# Fitting a two-helix minibinder to a greasy groove with charged edges

The target is an ASCH domain-containing protein from Katanobacteria, and the sequence used here may be one domain of it. The chosen site poses a mixed chemical problem. Its middle is a strand surface of threonine, valine, leucine and proline, with a phenylalanine from the C-terminal tail beside it. Around that lie lysines, arginines and glutamates. A binder has to cover the greasy part without leaving charges badly matched at the rim. Every structure and binding outcome described here comes from a prediction model, not from an experiment.

Target sequence: MQNNKTITFEAHHVELIKNGKKTSTWRFFDDKNLAVGDIVTLVKRPELVPFGTAKIEAIIEKRLDELTEEDKRGHESYVNDEEMYKKFSFYYSKEVRGDTLVKILRFNDINLFE

Starting binder, 63 residues: QPRGPYTDAEEDAIVKGNLEARLRRLIRAARRTGSGARRRRLSRAIRFTRRVLNATRRHIAAR

Here is the predicted structure of the unmutated complex.
Amino acid sequence: MQNNKTITFEAHHVELIKNGKKTSTWRFFDDKNLAVGDIVTLVKRPELVPFGTAKIEAIIEKRLDELTEEDKRGHESYVNDEEMYKKFSFYYSKEVRGDTLVKILRFNDINLFE
Amino acid sequence: QPRGPYTDAEEDAIVKGNLEARLRRLIRAARRTGSGARRRRLSRAIRFTRRVLNATRRHIAAR
């Protein structure tokens, strides 16, 4: 049964999801109570317009500096760690460093609105 | 959670409103479309949008 919590994305990430190139998302400082098996609504920022649904396949929480290449599968890459830390720190208005916990949400069963 | 001004409840309400608006647009379009592939696509989109909207309403009500 669909349990319609939402996950939001910037517009360029929406295109990656629609093209099958993005199958995970990283969240910092996250207090949403998502669980494996949840069906979520995929929502485009800033208008909060839904563009589809997906199922949470896996949730992984690790220090950002401990992520393996397998952990990063299905996620966009960064030029280097320092640029990544700067980008996330700006995004959240909080410092993101190697020792910051990241929650990786893997999703599948993507159903797009036409 | 990415940067943004809304609480989870506020986001849910905006998402619900956007689903309602989408459903209204699809129904209007379907009323103006005869039989064929476009009408079948609109019918599928309406059913999917209703399903997501109903789930969103249940989620809000259960909160």

In the starting model, the binder's helix 1 lies over the strands: V15 packs on the target's T6 and V43, L19 on P50 and F113, and N18 hydrogen-bonds through its side chain to the backbone of E47 and L48. Helix 2 adds F48 and V52 against F113. The N-terminal loop rests on Y91. This design is the first parent sequence, and each round edits the parent sequence of the moment.

## Round 1: Q to N at position 1, P to A at position 2

Both edits fall in the binder's N-terminal loop. Q1 makes only slight contact with the target's D30 and Y92, while P2 packs on Y91.

Binding strength for the double variant seems level with the parent sequence in the prediction, so the parent stays. N1 shifts its light contact to F90 and S93, and A2 still packs on Y91. Keeping that contact with the tyrosine may be why little changes.

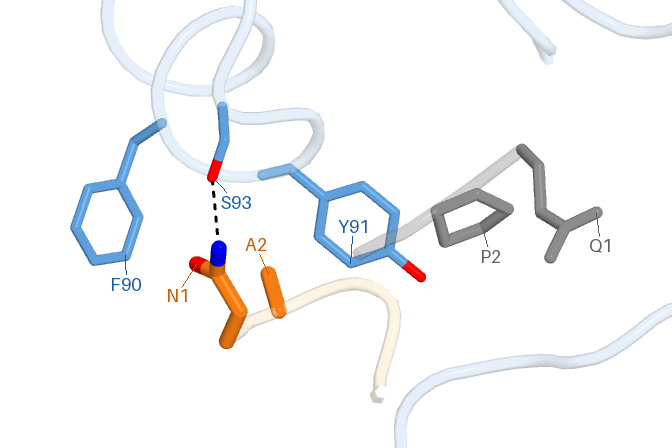
Close-up of Q1N and P2A, with the old binder laid onto the new pose and target residues F90, Y91 and S93 drawn. In every panel, a dashed line is a polar contact in that particular model; the description keeps to bonds found in a majority of the models.

## Round 2: A to S at position 45, R to L at position 50

Both positions are on helix 2, and neither A45 nor R50 has a steady contact with the target.

Entry — S45 with L50, binder against the target: a predicted improvement on the parent sequence, and both edits are carried forward. S45 now grazes E114, and L50 still touches nothing. Elsewhere, Q1 packs on F9 and hydrogen-bonds to H13, and H59 packs on K5. The direct contacts explain little of the gain, and the pair cannot be separated.

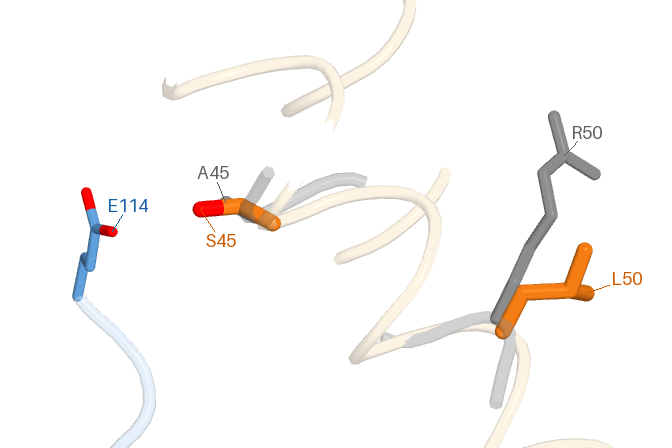
Close-up of A45S and R50L, with target residue E114 drawn.

## Round 3: V to Q at position 15, R to I at position 22

These are helix 1 positions. V15 packs on the target's T6 and V43; R22 packs on F113.

Provided Q15 and I22 are present, the binder's hold on the target is predicted to loosen, by a large margin. The parent sequence stays. Q15 packs on V43 and L48 but loses T6, and I22 only grazes P50 and E114. The new contacts of Q1 and H59 also vanish. A polar side chain at 15 is probably a poor match for this greasy patch, though I22 may share the blame.

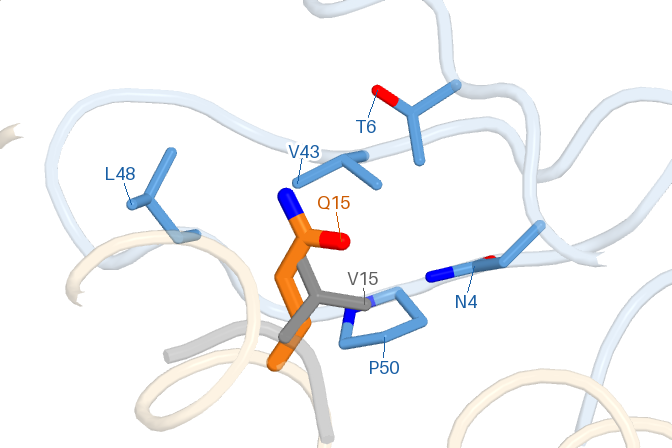
Close-up of V15Q, with target residues N4, T6, V43, L48 and P50 drawn.

## Round 4: A to E at position 13, K to E at position 16

Both residues are on helix 1, and neither A13 nor K16 steadily touches the target.

What the double variant does to predicted binding, relative to the parent sequence, is essentially nothing, so it is set aside. E13 and E16 make no steady contact either, although Q1 loses its packing on R27. Distance from the target likely makes these charge changes tolerable.

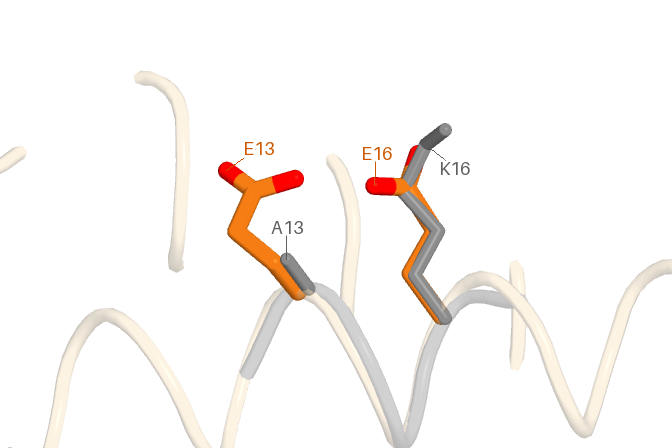
Close-up of A13E and K16E, with no target residue close enough to be drawn.

## Round 5: K to E at position 16, T to N at position 56

K16 again has no target contact. T56, on helix 2, lightly touches the target's N4.

The combined change seems to do nothing in the model, and the parent sequence is kept. E16 stays free of the target, and N56 trades its light touch on N4 for one on T6. One small polar residue replacing another at a marginal contact would be expected to matter little.

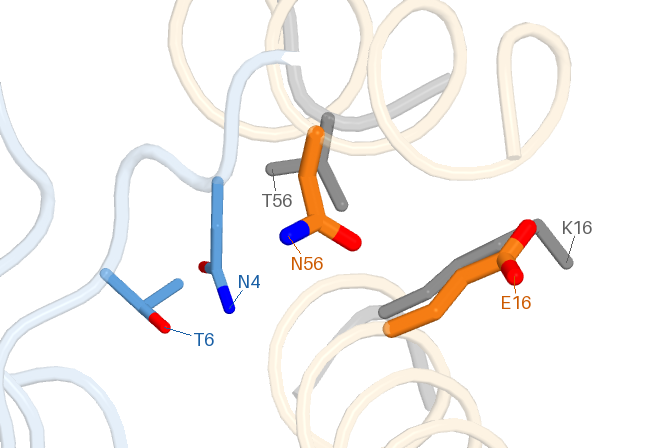
Close-up of T56N and K16E, with target residues N4 and T6 drawn.

## Round 6: N to E at position 18, L to M at position 19

These neighbors sit mid-interface on helix 1. The N18 side chain hydrogen-bonds to the backbone of E47 and L48 and packs on V49; L19 packs on P50 and F113.

The pair was evaluated for its effect on binding to the target, and the predicted call is strongly unfavorable. The parent sequence stays. E18 packs on V49 and P50 but loses the hydrogen bonds, while M19 keeps both of leucine's contacts. A negative charge near the target's E47 may be part of the problem; the pairing leaves M19's share unknown.

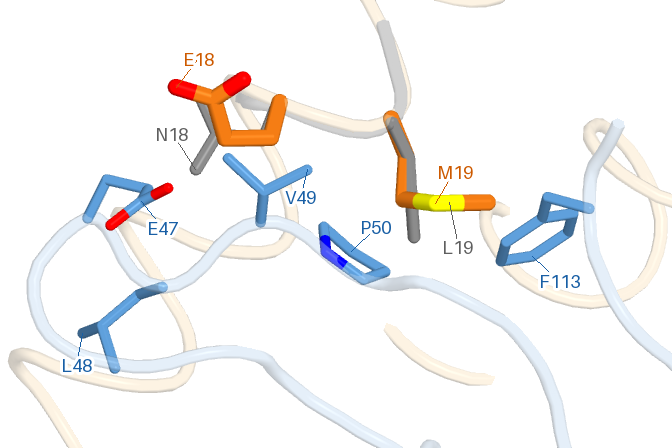
Close-up of N18E and L19M, with target residues E47, L48, V49, P50 and F113 drawn.

## Round 7: Q to M at position 1, V to Q at position 15

In the parent, Q1 packs on the target's T8, F9 and R27, hydrogen-bonds to H13, and uses its own backbone to bond Y92. V15 packs on T6 and V43.

Binding strength for the double variant seems far lower than for the parent sequence, again by prediction, and the parent remains. The model does not place this variant reliably, so its new contacts cannot be read. Losing a greasy side chain at 15 is a plausible cause, since Q15 also featured in an earlier large loss, but M1 is not cleared.

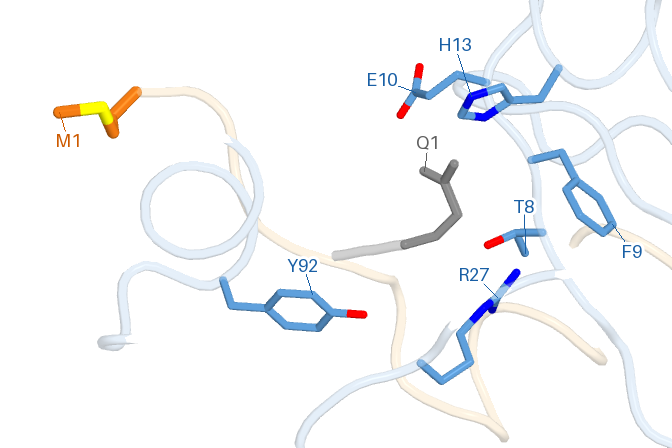
Close-up of Q1M, with the variant laid onto the earlier design's pose and target residues T8, F9, E10, H13, R27 and Y92 drawn.

## Round 8: N to H at position 18, A to R at position 37

N18 holds the backbone of E47 and L48 and packs on V49. A37, on helix 2, has no steady target contact.

Entry — H18 with R37, binder against the target: no predicted change from the parent sequence, which is retained. The H18 side chain keeps a hydrogen bond to the backbone of E47 and packs on V49 and P50; V15 also gains P50. R37 touches nothing. Histidine probably suits the spot because it can both hydrogen-bond and pack.

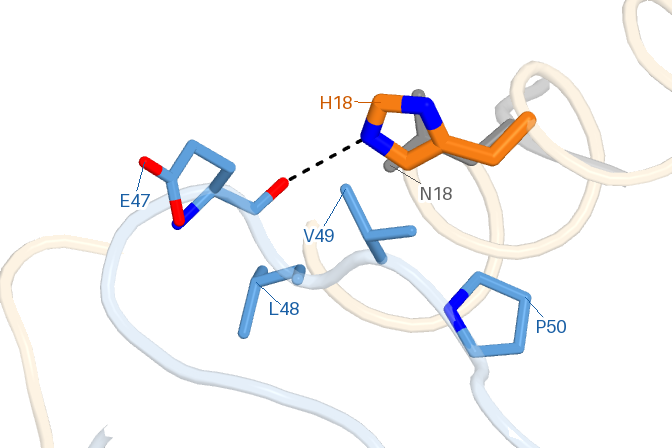
Close-up of N18H, with target residues E47, L48, V49 and P50 drawn.

## Round 9: S to Y at position 45, V to L at position 52

On helix 2, S45 grazes the target's E114 and V52 packs on F113.

Provided Y45 and L52 are present, the binder's hold on the target is predicted to loosen greatly, and neither is carried forward. With no trustworthy placement for the variant, the contacts cannot say why. Both new side chains are larger, so crowding is possible.

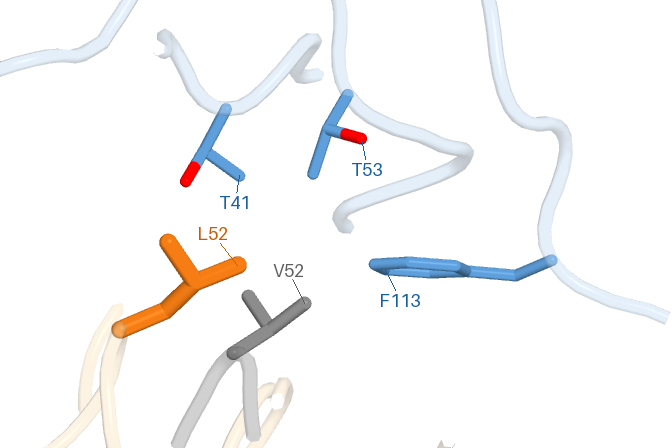
Close-up of V52L, with target residues T41, T53 and F113 drawn.

## Round 10: R to K at position 3, L to F at position 19

R3, in the N-terminal loop, forms a salt bridge with the target's D31. L19 packs on P50 and F113.

What this variant does to predicted binding, relative to the parent sequence, is reduce it sharply; the parent stays. K3 loses the salt bridge and only brushes R45 and Y91. F19 keeps P50 and F113 and adds T41, while Q1 loses F9. The extra contact evidently does not compensate, perhaps because the bulkier ring fits less well.

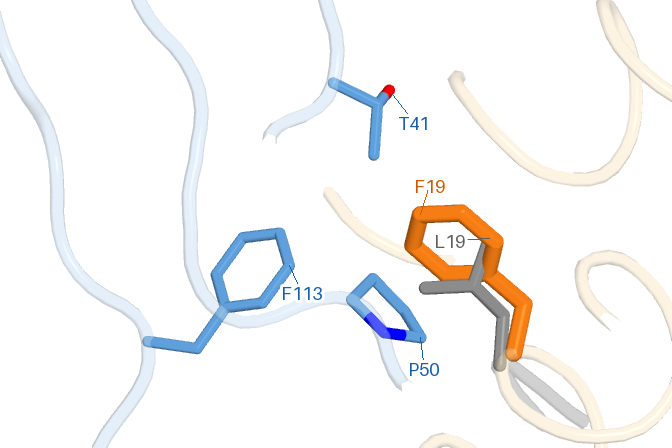
Close-up of L19F, with target residues T41, P50 and F113 drawn.

## Round 11: E to N at position 11, F to K at position 48

E11, on helix 1, forms a salt bridge with the target's R45 and packs on L48. F48, on helix 2, packs on T53, N111 and F113.

The double change seems to hurt in the model, so the parent sequence holds. N11 keeps L48 but not the salt bridge. K48 packs on F113 and its side chain hydrogen-bonds to the backbone of L112. A55 gains Q2, but Q1 loses F9 and H13, and H59 loses K5. Losing a charge pair and an aromatic contact together is a reasonable explanation.

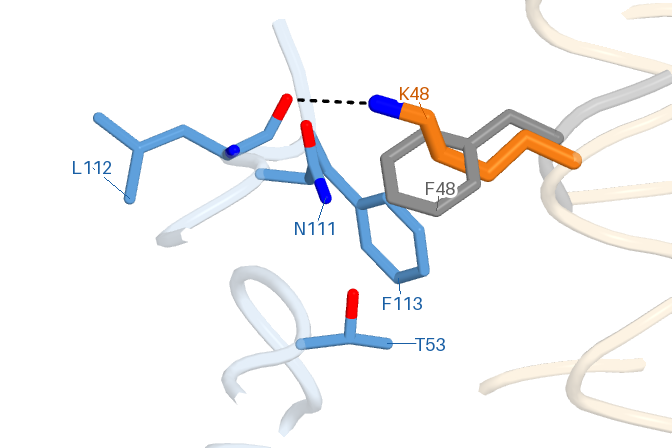
Close-up of F48K, with target residues T53, N111, L112 and F113 drawn.

## Round 12: R to Y at position 41, S to A at position 45

Both helix 2 residues, R41 and S45, lightly touch the target's E114.

The pair was evaluated for its effect on binding to the target, and the predicted call is unfavorable. The parent sequence stays. Y41 grazes F113 and E114, and A45 touches nothing. R3 gains Y91 and the R22 side chain bonds to the backbone of F113, but Q1 loses F9, H13 and R27. Removing arginine's positive charge near E114 may contribute.

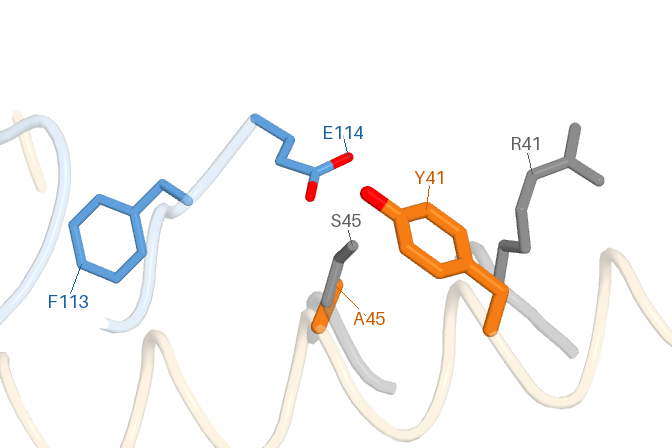
Close-up of R41Y and S45A, with target residues F113 and E114 drawn.

## Round 13: Q to R at position 1, R to K at position 41

Q1 has its broad set of contacts with the target's T8, F9, R27, H13 and Y92; R41 grazes E114.

Binding strength for this variant seems level with the parent sequence in the prediction, and the parent is kept. R1 sits near K32 and R45, which share its charge, while K41 packs on E114 and forms a salt bridge with it. A cost at one end and a gain at the other may cancel.

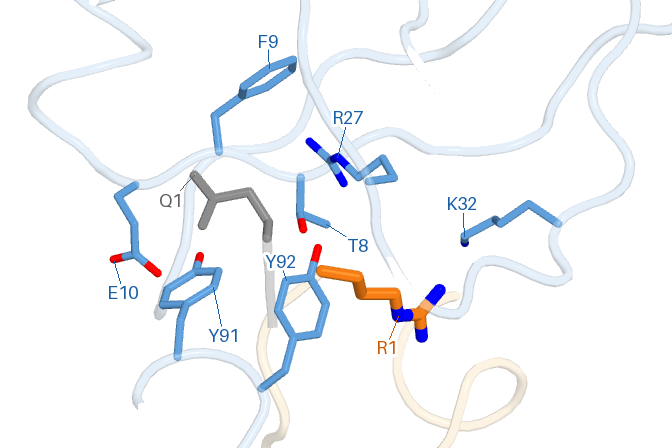
Close-up of Q1R, with target residues T8, F9, E10, R27, K32, Y91 and Y92 drawn.

## Round 14: R to Q at position 3, F to L at position 48

R3 forms its salt bridge with the target's D31, and F48 packs on T53, N111 and F113.

Entry — Q3 with L48, binder against the target: a predicted regression from the parent sequence, which stays. Q3 only brushes R45, L48 retains just F113, and H59 loses K5. The smaller, non-aromatic side chain at 48 probably covers less of the target, but the lost salt bridge could matter too.

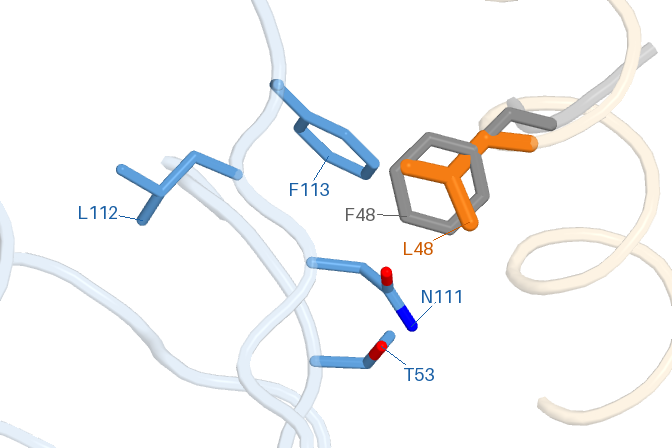
Close-up of F48L, with target residues T53, N111, L112 and F113 drawn.

## Round 15: R to I at position 3, F to V at position 48

The same two positions change again, starting from the same contacts: R3 with D31, and F48 with T53, N111 and F113.

Provided I3 and V48 are present, the binder's hold on the target is predicted to loosen, and the parent sequence stands. I3 packs on Y91, V48 keeps only F113, and Q1 loses F9, H13 and R27. Valine is smaller still, consistent with a need for bulk at 48, though I3 changes the loop as well.

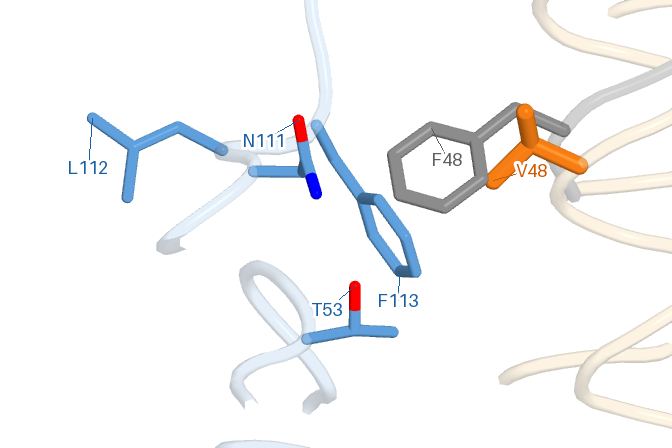
Close-up of F48V, with target residues T53, N111, L112 and F113 drawn.

## Round 16: S to E at position 45, V to M at position 52

S45 grazes the target's E114, and V52 packs on F113.

What this variant does to predicted binding, relative to the parent sequence, is reduce it heavily; neither edit is kept. The E45 side chain packs on E114 and hydrogen-bonds to its backbone. M52 reaches T41, G52, T53 and F113, while Q1 loses F9 and H13. More contacts do not rescue the design, and placing one acid against another is a likely penalty.

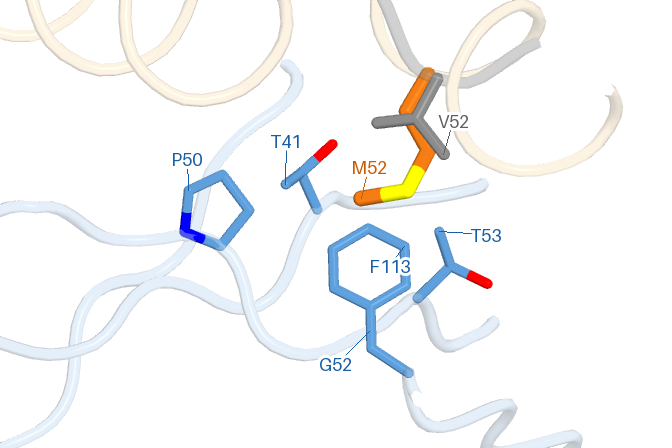
Close-up of V52M, with target residues T41, P50, G52, T53 and F113 drawn.

## Round 17: R to H at position 3, N to K at position 18

R3 holds the target's D31 by a salt bridge. N18 hydrogen-bonds to the backbone of E47 and L48 and packs on V49.

The double change seems to help in the model, and H3 and K18 both join the parent sequence. H3 makes a hydrogen bond to R45 through its own backbone. K18 gives up the old hydrogen bonds and packs on V49 and P50. V15 gains P50, V52 gains T53 and A55 gains Q2, while Q1 loses F9. A positive charge near E47 may favor K18, but the two edits are not separated.

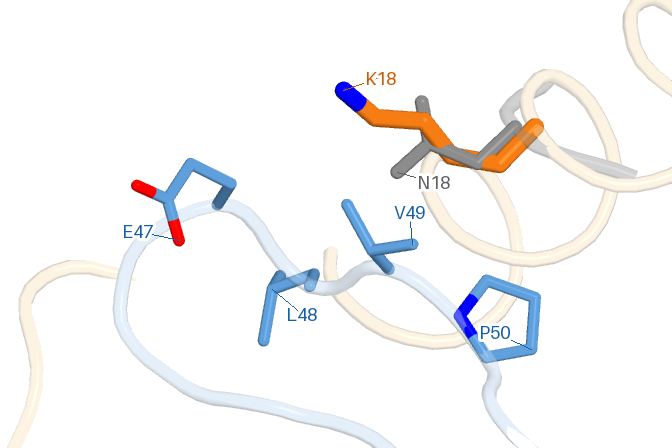
Close-up of N18K, with target residues E47, L48, V49 and P50 drawn.

## Round 18: L to F at position 19, T to I at position 49

L19 packs on the target's P50 and F113; T49, on helix 2, lightly touches F113.

The pair was evaluated for its effect on binding to the target, and the predicted call is strongly unfavorable. The parent sequence stays. The variant has no dependable placement, so its contacts offer no explanation. F19 also appeared in an earlier large loss, which makes its bulk a suspect, with I49 unresolved.

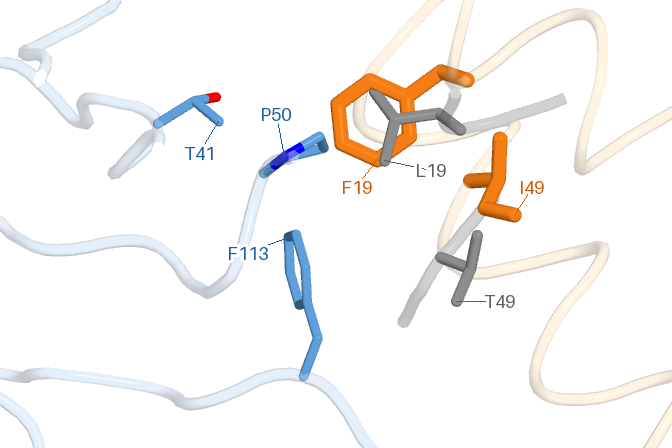
Close-up of L19F and T49I, with target residues T41, P50 and F113 drawn.

## Round 19: L to A at position 19, F to L at position 48

L19 packs on the target's P50 and F113, and F48 on T53, N111 and F113.

Binding strength for this variant seems far lower than for the parent sequence, as predicted, and the parent stays. A19 barely reaches P50, and L48 keeps N111 and F113 but not T53. V52 gains T41, yet D8 loses its salt bridge with K32, V15 loses T6 and K18 loses P50. Shrinking two greasy side chains at once probably uncovers too much of the surface.

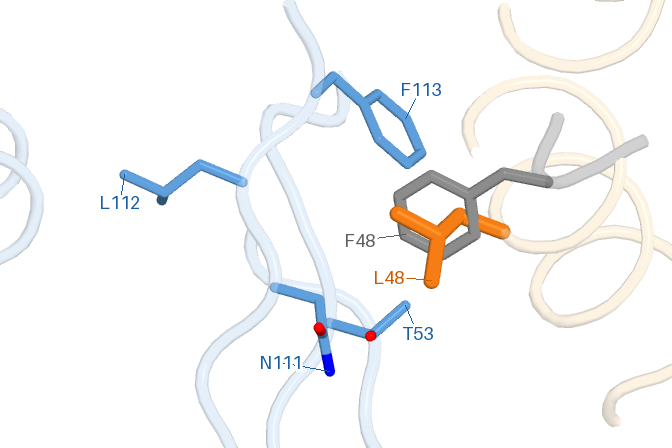
Close-up of F48L, with target residues T53, N111, L112 and F113 drawn.

## The final design

The best design is the parent sequence set in round 17, carrying H3, K18, S45 and L50. It is predicted to bind far better than the starting design, and its modelled interface is confident.

Final binder: QPHGPYTDAEEDAIVKGKLEARLRRLIRAARRTGSGARRRRLSRSIRFTLRVLNATRRHIAAR

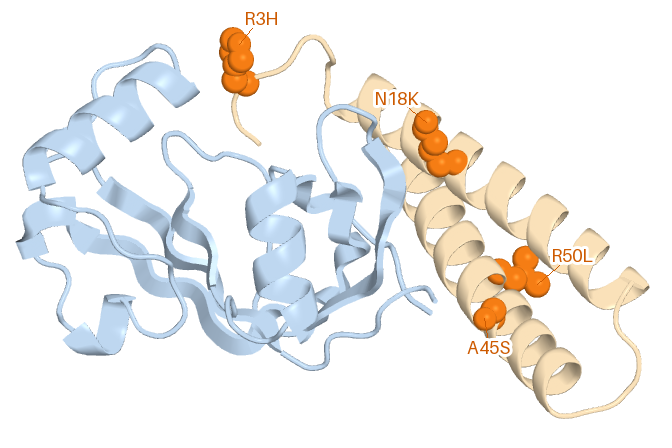
The whole final complex, with the target pale blue, the binder pale orange, and the side chains that differ from the start shown as orange spheres.

## What this target wants from a binder

The predictions favor a greasy core on helix 1. Position 15 meets the target's T6, V43 and P50, and valine is preferred there: both glutamine variants fall far behind, each with a partner edit. Position 19 meets P50 and F113 and seems to want leucine. Methionine, phenylalanine and alanine all accompany large losses, so neither added bulk nor a smaller side chain looks promising, although none was tested alone.

On helix 2, phenylalanine at 48 is favored against T53, N111 and F113; lysine, leucine and valine all coincide with losses. Valine at 52 is the safer choice beside F113, since leucine and methionine both appear in heavy losses, with the changes at 45 confounding the case.

Charge matters at the rim. Position 18, near E47, accepts asparagine or histidine and may gain from lysine, whereas glutamate looks risky. Position 41 suits arginine or lysine facing E114, and an acid at 45 is best avoided. Keeping E11 opposite R45 is sensible, though its value was never isolated. At position 3, histidine belongs to the best design, but its own contribution is unknown.

Other positions are more forgiving. Edits at 13, 16 and 56 leave predicted binding about level, and position 1 tolerates asparagine or arginine in the combinations tried. The broader lesson is that counting contacts is not enough: side chains that touched more of the target still appeared in poor variants. What the predictions favor is a greasy center of the right size, with charges at the edge that complement the target's own.